# Minibinder mutations against YciA

The target is the acyl-CoA thioester hydrolase YciA from Alphaproteobacteria.

Target sequence: MTDAPVTGHEVVHPGQGCSPQGELCVRTIAMPADTNQNGDIFGGWLLSQMDLAGSVFAYKTTLARNVTVAIEAMTFRKPVFVGDLVSVYGTQVRVGRTSITVRVEAWVQRRNETDIILVTDGNFTYVAIDDSGKPQPISVQSTTSV

Starting binder sequence: MKLIVEVDFTNIELGKAFLDFVDYIKEEYGPEEALELIQKLAEEFKEEAEKEGNKFKVKIYFE

Predicted structure:
Amino acid sequence: MTDAPVTGHEVVHPGQGCSPQGELCVRTIAMPADTNQNGDIFGGWLLSQMDLAGSVFAYKTTLARNVTVAIEAMTFRKPVFVGDLVSVYGTQVRVGRTSITVRVEAWVQRRNETDIILVTDGNFTYVAIDDSGKPQPISVQSTTSV
Amino acid sequence: MKLIVEVDFTNIELGKAFLDFVDYIKEEYGPEEALELIQKLAEEFKEEAEKEGNKFKVKIYFE
């Protein structure tokens, strides 16, 4: 079994095409309160939005409370500005016994523009936890069949 | 010429702090000086993360 079709269909890797890959999890507008002195949106704010999106994806997929344990290859490609429409997408990358890794893509549409651009992406790993905060095994719901 | 920052980390609050400092450095300095300052900052954050058993790794390059 492979992650790619055996039949030779072209595989679109997350973050490599001209359009978002995965499931939309968060959509918001970047606000002035989230900016530095020059009007650029803080990278920490964007990280928080991406983490929220990944956590939402993880919850929808596993139906369990989760905590973020690792972020890998988080790549800041382009700035986010006040007024940008920020859309954050999630795709399942891998599943462990208690964990799920989600590829998270942040795309923006600039004010008065029609195109969307990829600004930041990364792999976010979440661990399912029980009511006492301890890791628990997960059962992954297929998002493509439901 | 754009300065690209790629980060791996397991301590979310440390990652947020690093990224916010990166933003300030990019705003205050030219790209070559910013690269050097961010690299130095990255080494300091790596040392702090390792004290707590956390991963922190940064790749910085021009594109």

All structures here are computed, and every verdict on binding is a prediction from a modelled interface rather than a measurement.

## The binder's first strand and first helix

Round 1 introduces E6F and D23Y. In the starting design, the first incumbent, strand residue Glu6 rests against target Ala73, and helix residue Asp23 hydrogen-bonds to the backbone of target Gly43. The variant is predicted to be a compromised binder. It has no reliable placement on the target, so its contacts cannot be read; either aromatic ring may be too bulky.

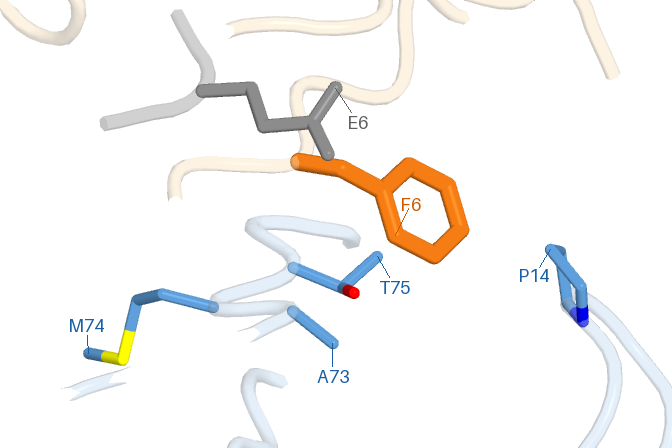
E6F near target Ala73 and Thr75, with the old side chain gray, the new one orange and target residues blue. Dashes in these pictures mark polar contacts in a single prediction; only those that persist from model to model count as bonds in the text.

Round 2 tries D8E. Binder Asp8 lies against target Glu72 and hydrogen-bonds to the backbone of target Ala73. According to the prediction, the variant binds worse than the incumbent. Its position is again uncertain, but an extra methylene could push the carboxylate out of hydrogen-bonding register.

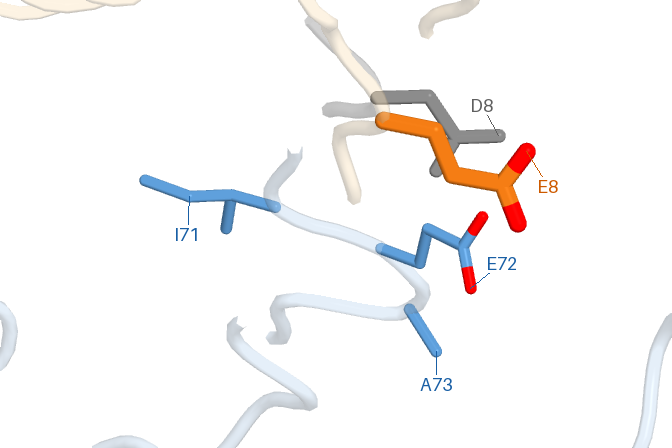
D8E beside target Ile71, Glu72 and Ala73.

Round 3 pairs D8Y, at that same position, with F9I. Binder Phe9 touches target Leu47, Ile71 and Met74, and its backbone pairs with that of Ile71. The predicted result is a loss relative to the incumbent. No dependable complex emerges to separate crowding at position 8 from poorer filling at position 9.

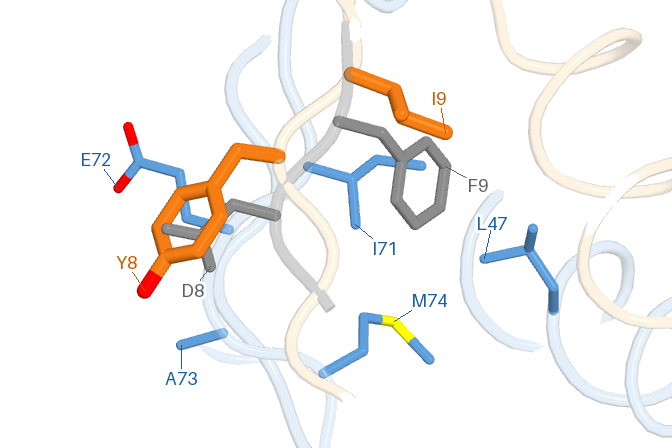
F9I and D8Y with target Leu47 and Ile71 through Met74.

Round 4 combines F9Y, at that hydrophobic patch, with E27L. Binder Glu27 touches and hydrogen-bonds to target Asn38, close to the like charge of target Asp40. The pair is expected to weaken binding. The model cannot settle on an arrangement; burying a hydroxyl at position 9 could be costly, though Leu27 may contribute.

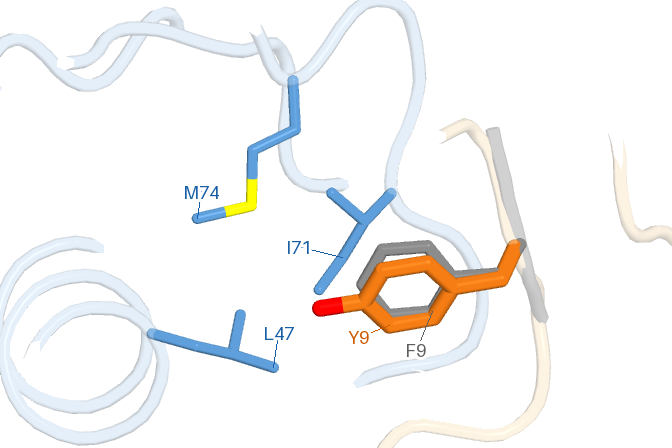
F9Y laid onto the earlier design's pose, near target Leu47, Ile71 and Met74.

Round 5 makes F9Q and Y24H, replacing the binder rings that meet the hydrophobic patch and target Phe42, respectively. With both in place, the target is predicted to be engaged worse than by the incumbent. The placement is unreliable, but both replacements are more polar and plausibly suit these greasy partners less well.

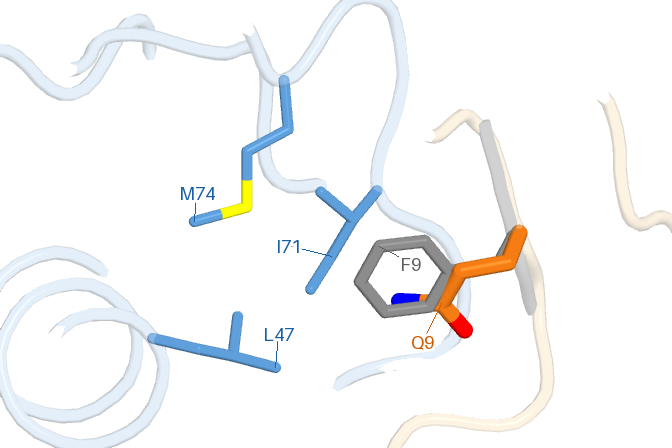
F9Q laid onto the earlier design's pose, near target Leu47, Ile71 and Met74.

Round 6 brings D8S and I12L. Binder Asp8 sits by target Glu72 and Ala73, while Ile12, in the first helix, touches target Thr68 and Ile71. The variant is modelled as a greatly improved binder and becomes the incumbent. Ser8 keeps the contact with Glu72 and the bond to Ala73's backbone, while Leu12 retains only Thr68. Binder Glu6 gains target Thr75, and some contacts lapse, including binder Phe9 with target Met74. Removing an acid beside Glu72 plausibly relieves repulsion, although Leu12 may share the credit.

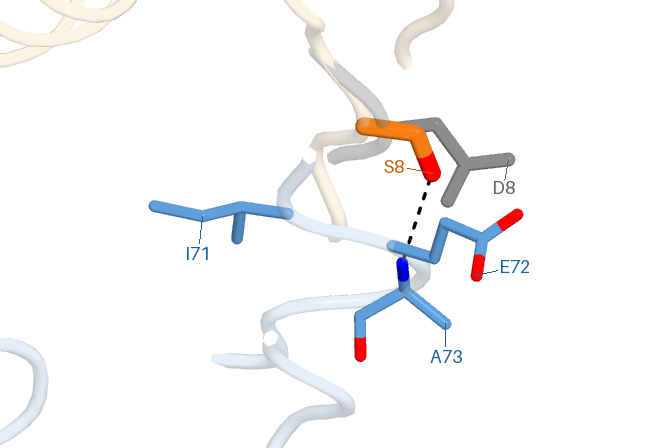
D8S beside target Ile71, Glu72 and Ala73.

## Position 4 and the binder's helices

Round 7 tests I4L, where binder Ile4 leans on target Arg77. The prediction has it binding worse than the incumbent. Leu4 still touches Arg77, so contacts do not explain the drop. Isoleucine's β-branching favors strands and may hold this one in better shape.

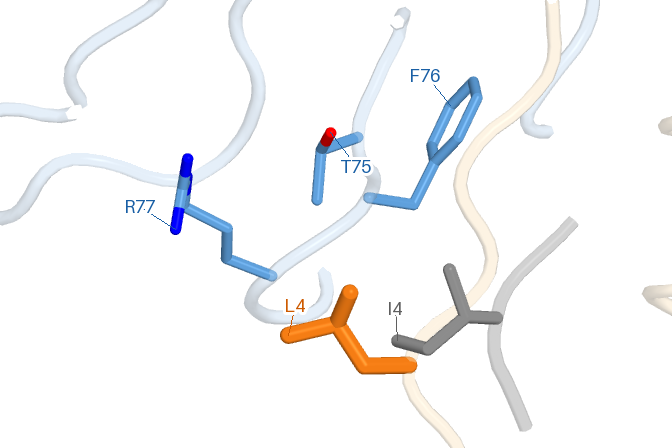
I4L near target Thr75, Phe76 and Arg77.

Round 8 joins I4L to K26M; binder Lys26, in the first helix, has no lasting contact with the target. The computed result is a large loss relative to the incumbent. Leu4 stays on target Arg77 and Met26 makes no steady contact, but binder Glu27 now approaches target Asp40. The drop exceeds that of I4L alone, so losing a positive charge near Glu27 may add a penalty.

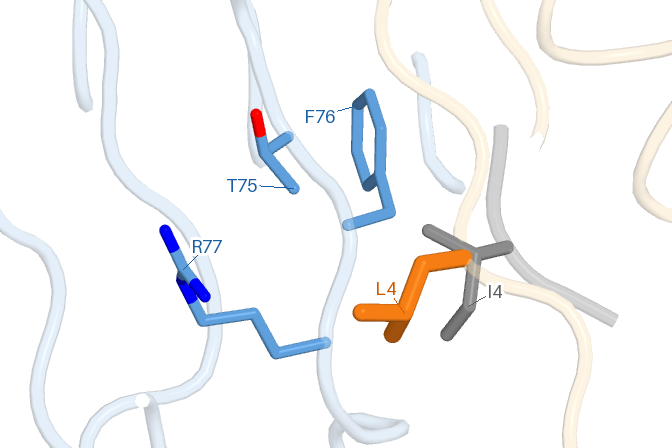
I4L with the target segment from Thr75 to Arg77.

Round 9 couples I4L with K46E in the binder's second helix, where Lys46 likewise has no steady partner on the target. The expectation is that binding weakens sharply. Leu4 keeps target Arg77, Glu46 stays out of contact, and binder Glu6 loses target Thr75. The charge reversal may act indirectly, through the binder's fold or overall charge.

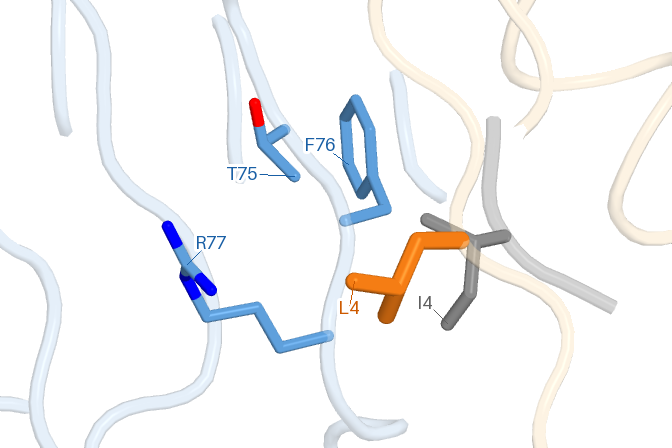
I4L alongside target Arg77, with Thr75 and Phe76.

## Along the binder's first helix

Round 10 makes D23N. In the incumbent, Asp23 touches target Phe42 and bonds to the backbone of target Gly43. With Asn23, the target is predicted to be engaged about as well as before, and the incumbent stays. The amide keeps both interactions, suggesting that the charge is dispensable.

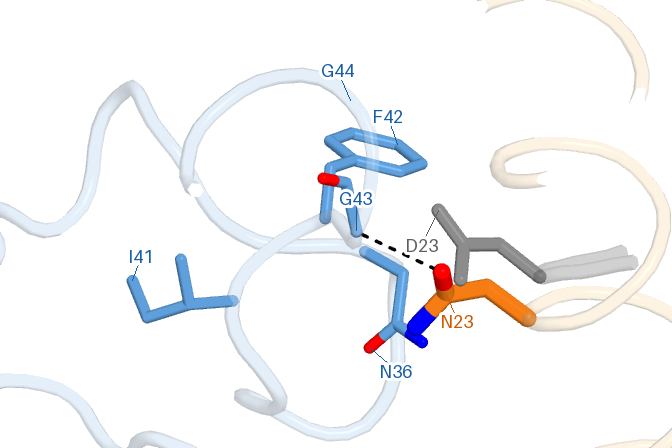
D23N near target Phe42 and Gly43.

Round 11 tries D23V at the same site by target Phe42 and Gly43. The variant is modelled as roughly equivalent to the incumbent and is not kept. Val23 gives up both interactions and touches target Phe76, while binder Leu19 shifts from Phe76 to target Met74. Hydrophobic contact may compensate for the missing hydrogen bond.

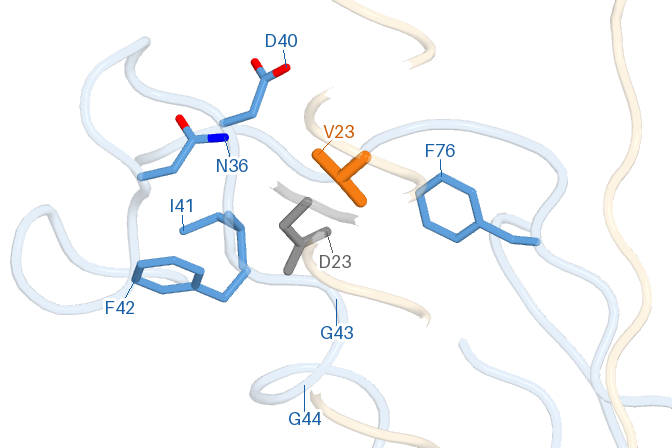
D23V among target Phe42, Gly43 and Phe76.

Round 12 introduces L3S and L19Q. Binder Leu3 has no steady target contact, whereas Leu19 nestles against target Gly43, Leu47 and Phe76. According to the prediction, the variant binds far worse than the incumbent. Gln19 loses Leu47, and Ser3 remains out of contact. An amide probably suits this nonpolar surface poorly, but Ser3 could also loosen the binder's fold.

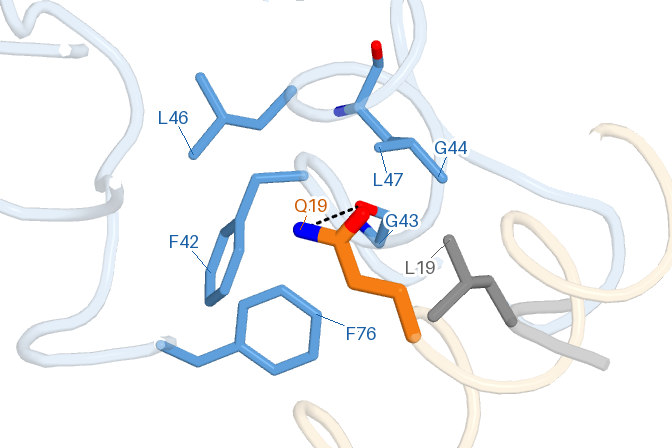
L19Q near target Gly43, Leu47 and Phe76.

Round 13 combines S8D with E27K. Binder Ser8 meets target Glu72 and Ala73, and Glu27 rests on target Asn36. The predicted result is a large loss relative to the incumbent. Asp8 keeps serine's contacts, while Lys27 touches target Asn38 and forms a salt bridge with target Asp40. Renewed repulsion from Glu72 would fit round 6, though neither mutation is isolated; the salt bridge is not enough to rescue the pair.

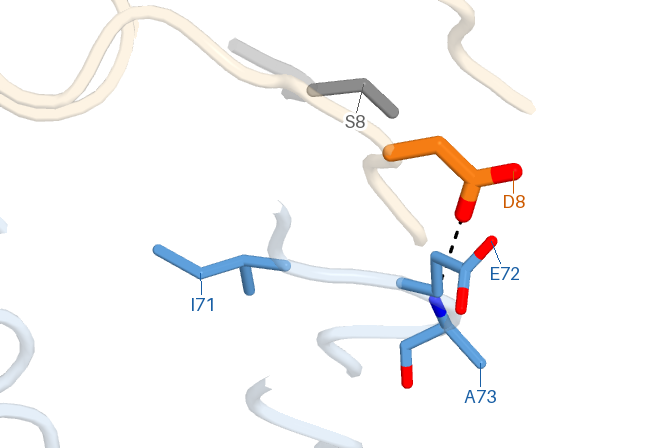
S8D beside target Ile71, Glu72 and Ala73.

Round 14 makes N11S and E27I. Binder loop residue Asn11 has no steady target contact, and Glu27 lies against target Asn36. The pair is expected to strengthen binding and is carried forward as the incumbent. Ile27 keeps Asn36, and Ser11 stays out of contact. Shedding an acid near the target loop bearing Asp40 may help, as might a change in the binder's own loop.

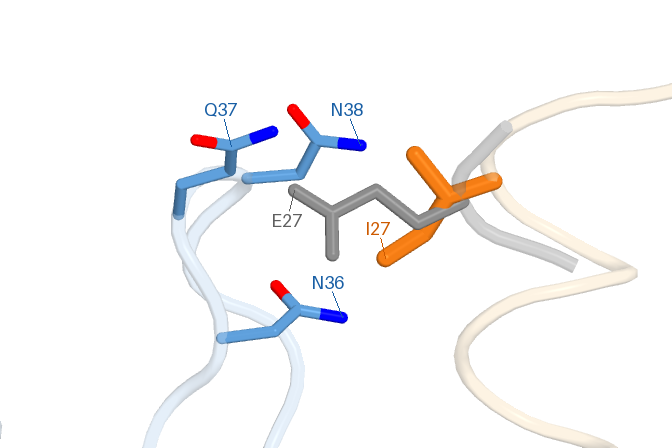
E27I near target Asn36, Gln37 and Asn38.

Round 15 tries D23S, replacing the aspartate that bonds to the backbone of target Gly43. In the model, the target is engaged about as well as by the incumbent, which stays. Ser23 preserves that bond, while binder Leu19 gains target Met74 and binder Ile27 loses target Asn36. The site seems tolerant of modestly sized side chains.

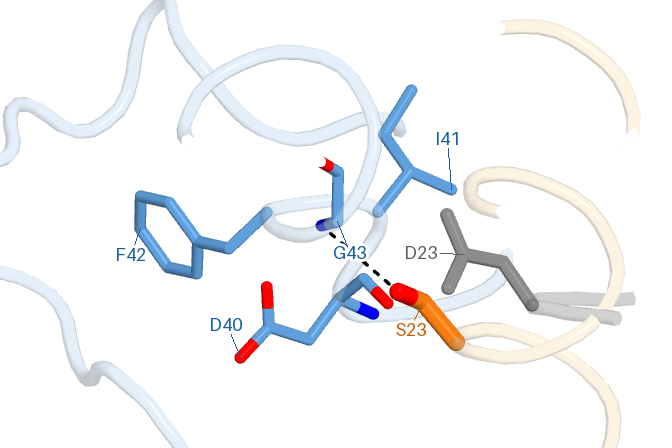
D23S near target Phe42 and Gly43.

## Along the binder's first strand

Round 16 pairs I4L with F9V. Binder Ile4 touches target Arg77, and Phe9 touches target Leu47 and Ile71. The variant is predicted to be a severely compromised binder. Leu4 keeps Arg77; Val9 keeps its contact and backbone bond with Ile71 but no longer reaches Leu47. An underfilled patch probably compounds the cost of I4L.

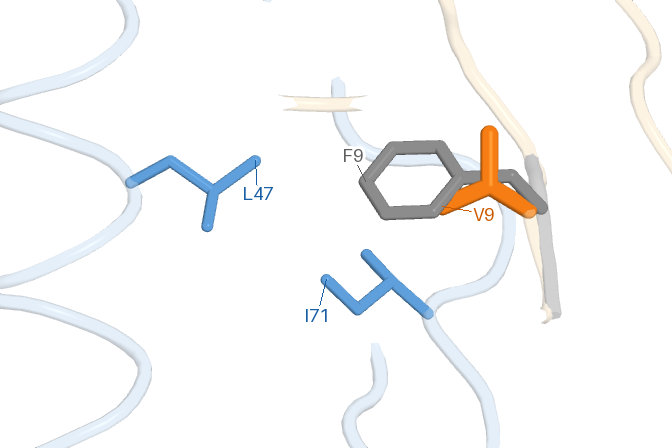
F9V with target Leu47 and Ile71.

Round 17 tests K2N. Binder Lys2 sits close to another positive charge, target Lys78. According to the prediction, the variant binds better than the incumbent, and so replaces it. Asn2 makes no steady target contact, so the gain likely comes from removing repulsion.

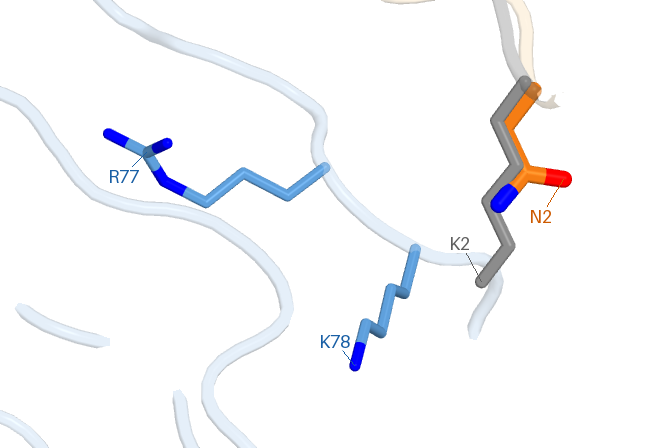
K2N near target Arg77 and Lys78.

Round 18 combines I4L with D23S. Binder Ile4 meets target Arg77, while Asp23 meets target Phe42 and Gly43. The computed result is a loss relative to the incumbent. Both replacements keep those contacts, though binder Glu6 loses target Thr75. Earlier, D23S alone changed little and I4L alone was unfavorable, making Leu4 the likelier cause.

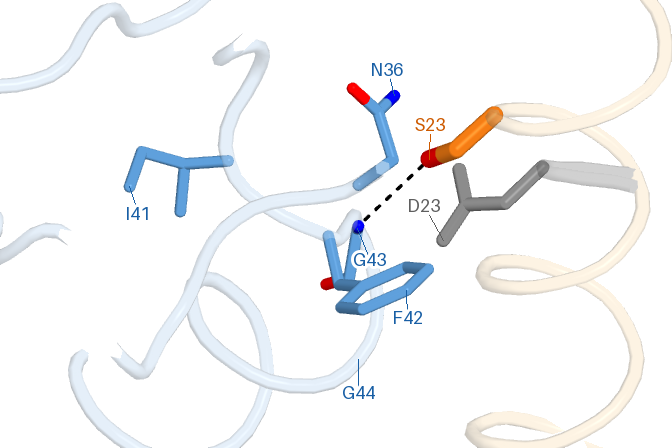
D23S with target Asn36, Phe42 and Gly43.

## What the target wants from a binder

The best design is the round 17 incumbent, carrying K2N, D8S, N11S, I12L and E27I. Its interface is confidently modelled, and it is predicted to bind far better than the start.

Final binder sequence: MNLIVEVSFTSLELGKAFLDFVDYIKIEYGPEEALELIQKLAEEFKEEAEKEGNKFKVKIYFE

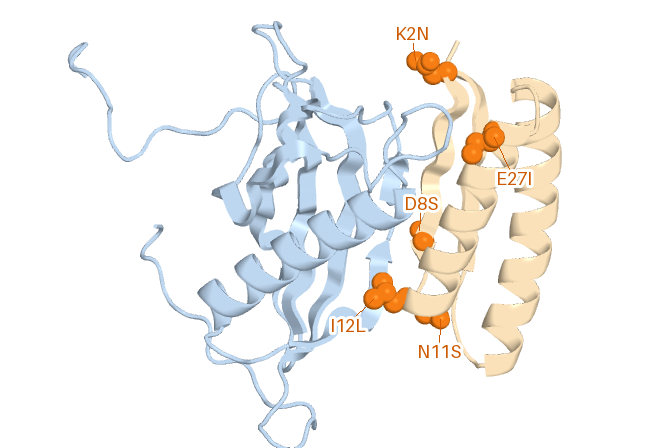
The final complex, with the target pale blue, the binder pale orange and side chains that differ from the start as orange spheres.

The predictions favor a binder strand that pairs with the target's, through backbone bonds from binder Val5, Val7 and Phe9 to target Phe76, Met74 and Ile71. They favor hydrophobic side chains at binder positions 9 and 19, phenylalanine and leucine here, covering target Leu47 and its neighbors. Isoleucine is preferred to leucine at position 4, against target Arg77.

Around that core, the favored designs are uncharged where the target presents a potentially repulsive charge: Asn2 near target Lys78, Ser8 by target Glu72, and Ile27 on target Asn36, in the loop bearing Asp40. Only the first is tested alone; the others arrive with Leu12 and Ser11. Binder position 23 accepts aspartate, asparagine, serine or valine.

The predictions discourage glutamate at binder position 8 and, on evidence from paired mutations, smaller or more polar residues at 9, glutamine at 19, and replacing the lysines at 26 and 46, even though these make no steady contact with the target.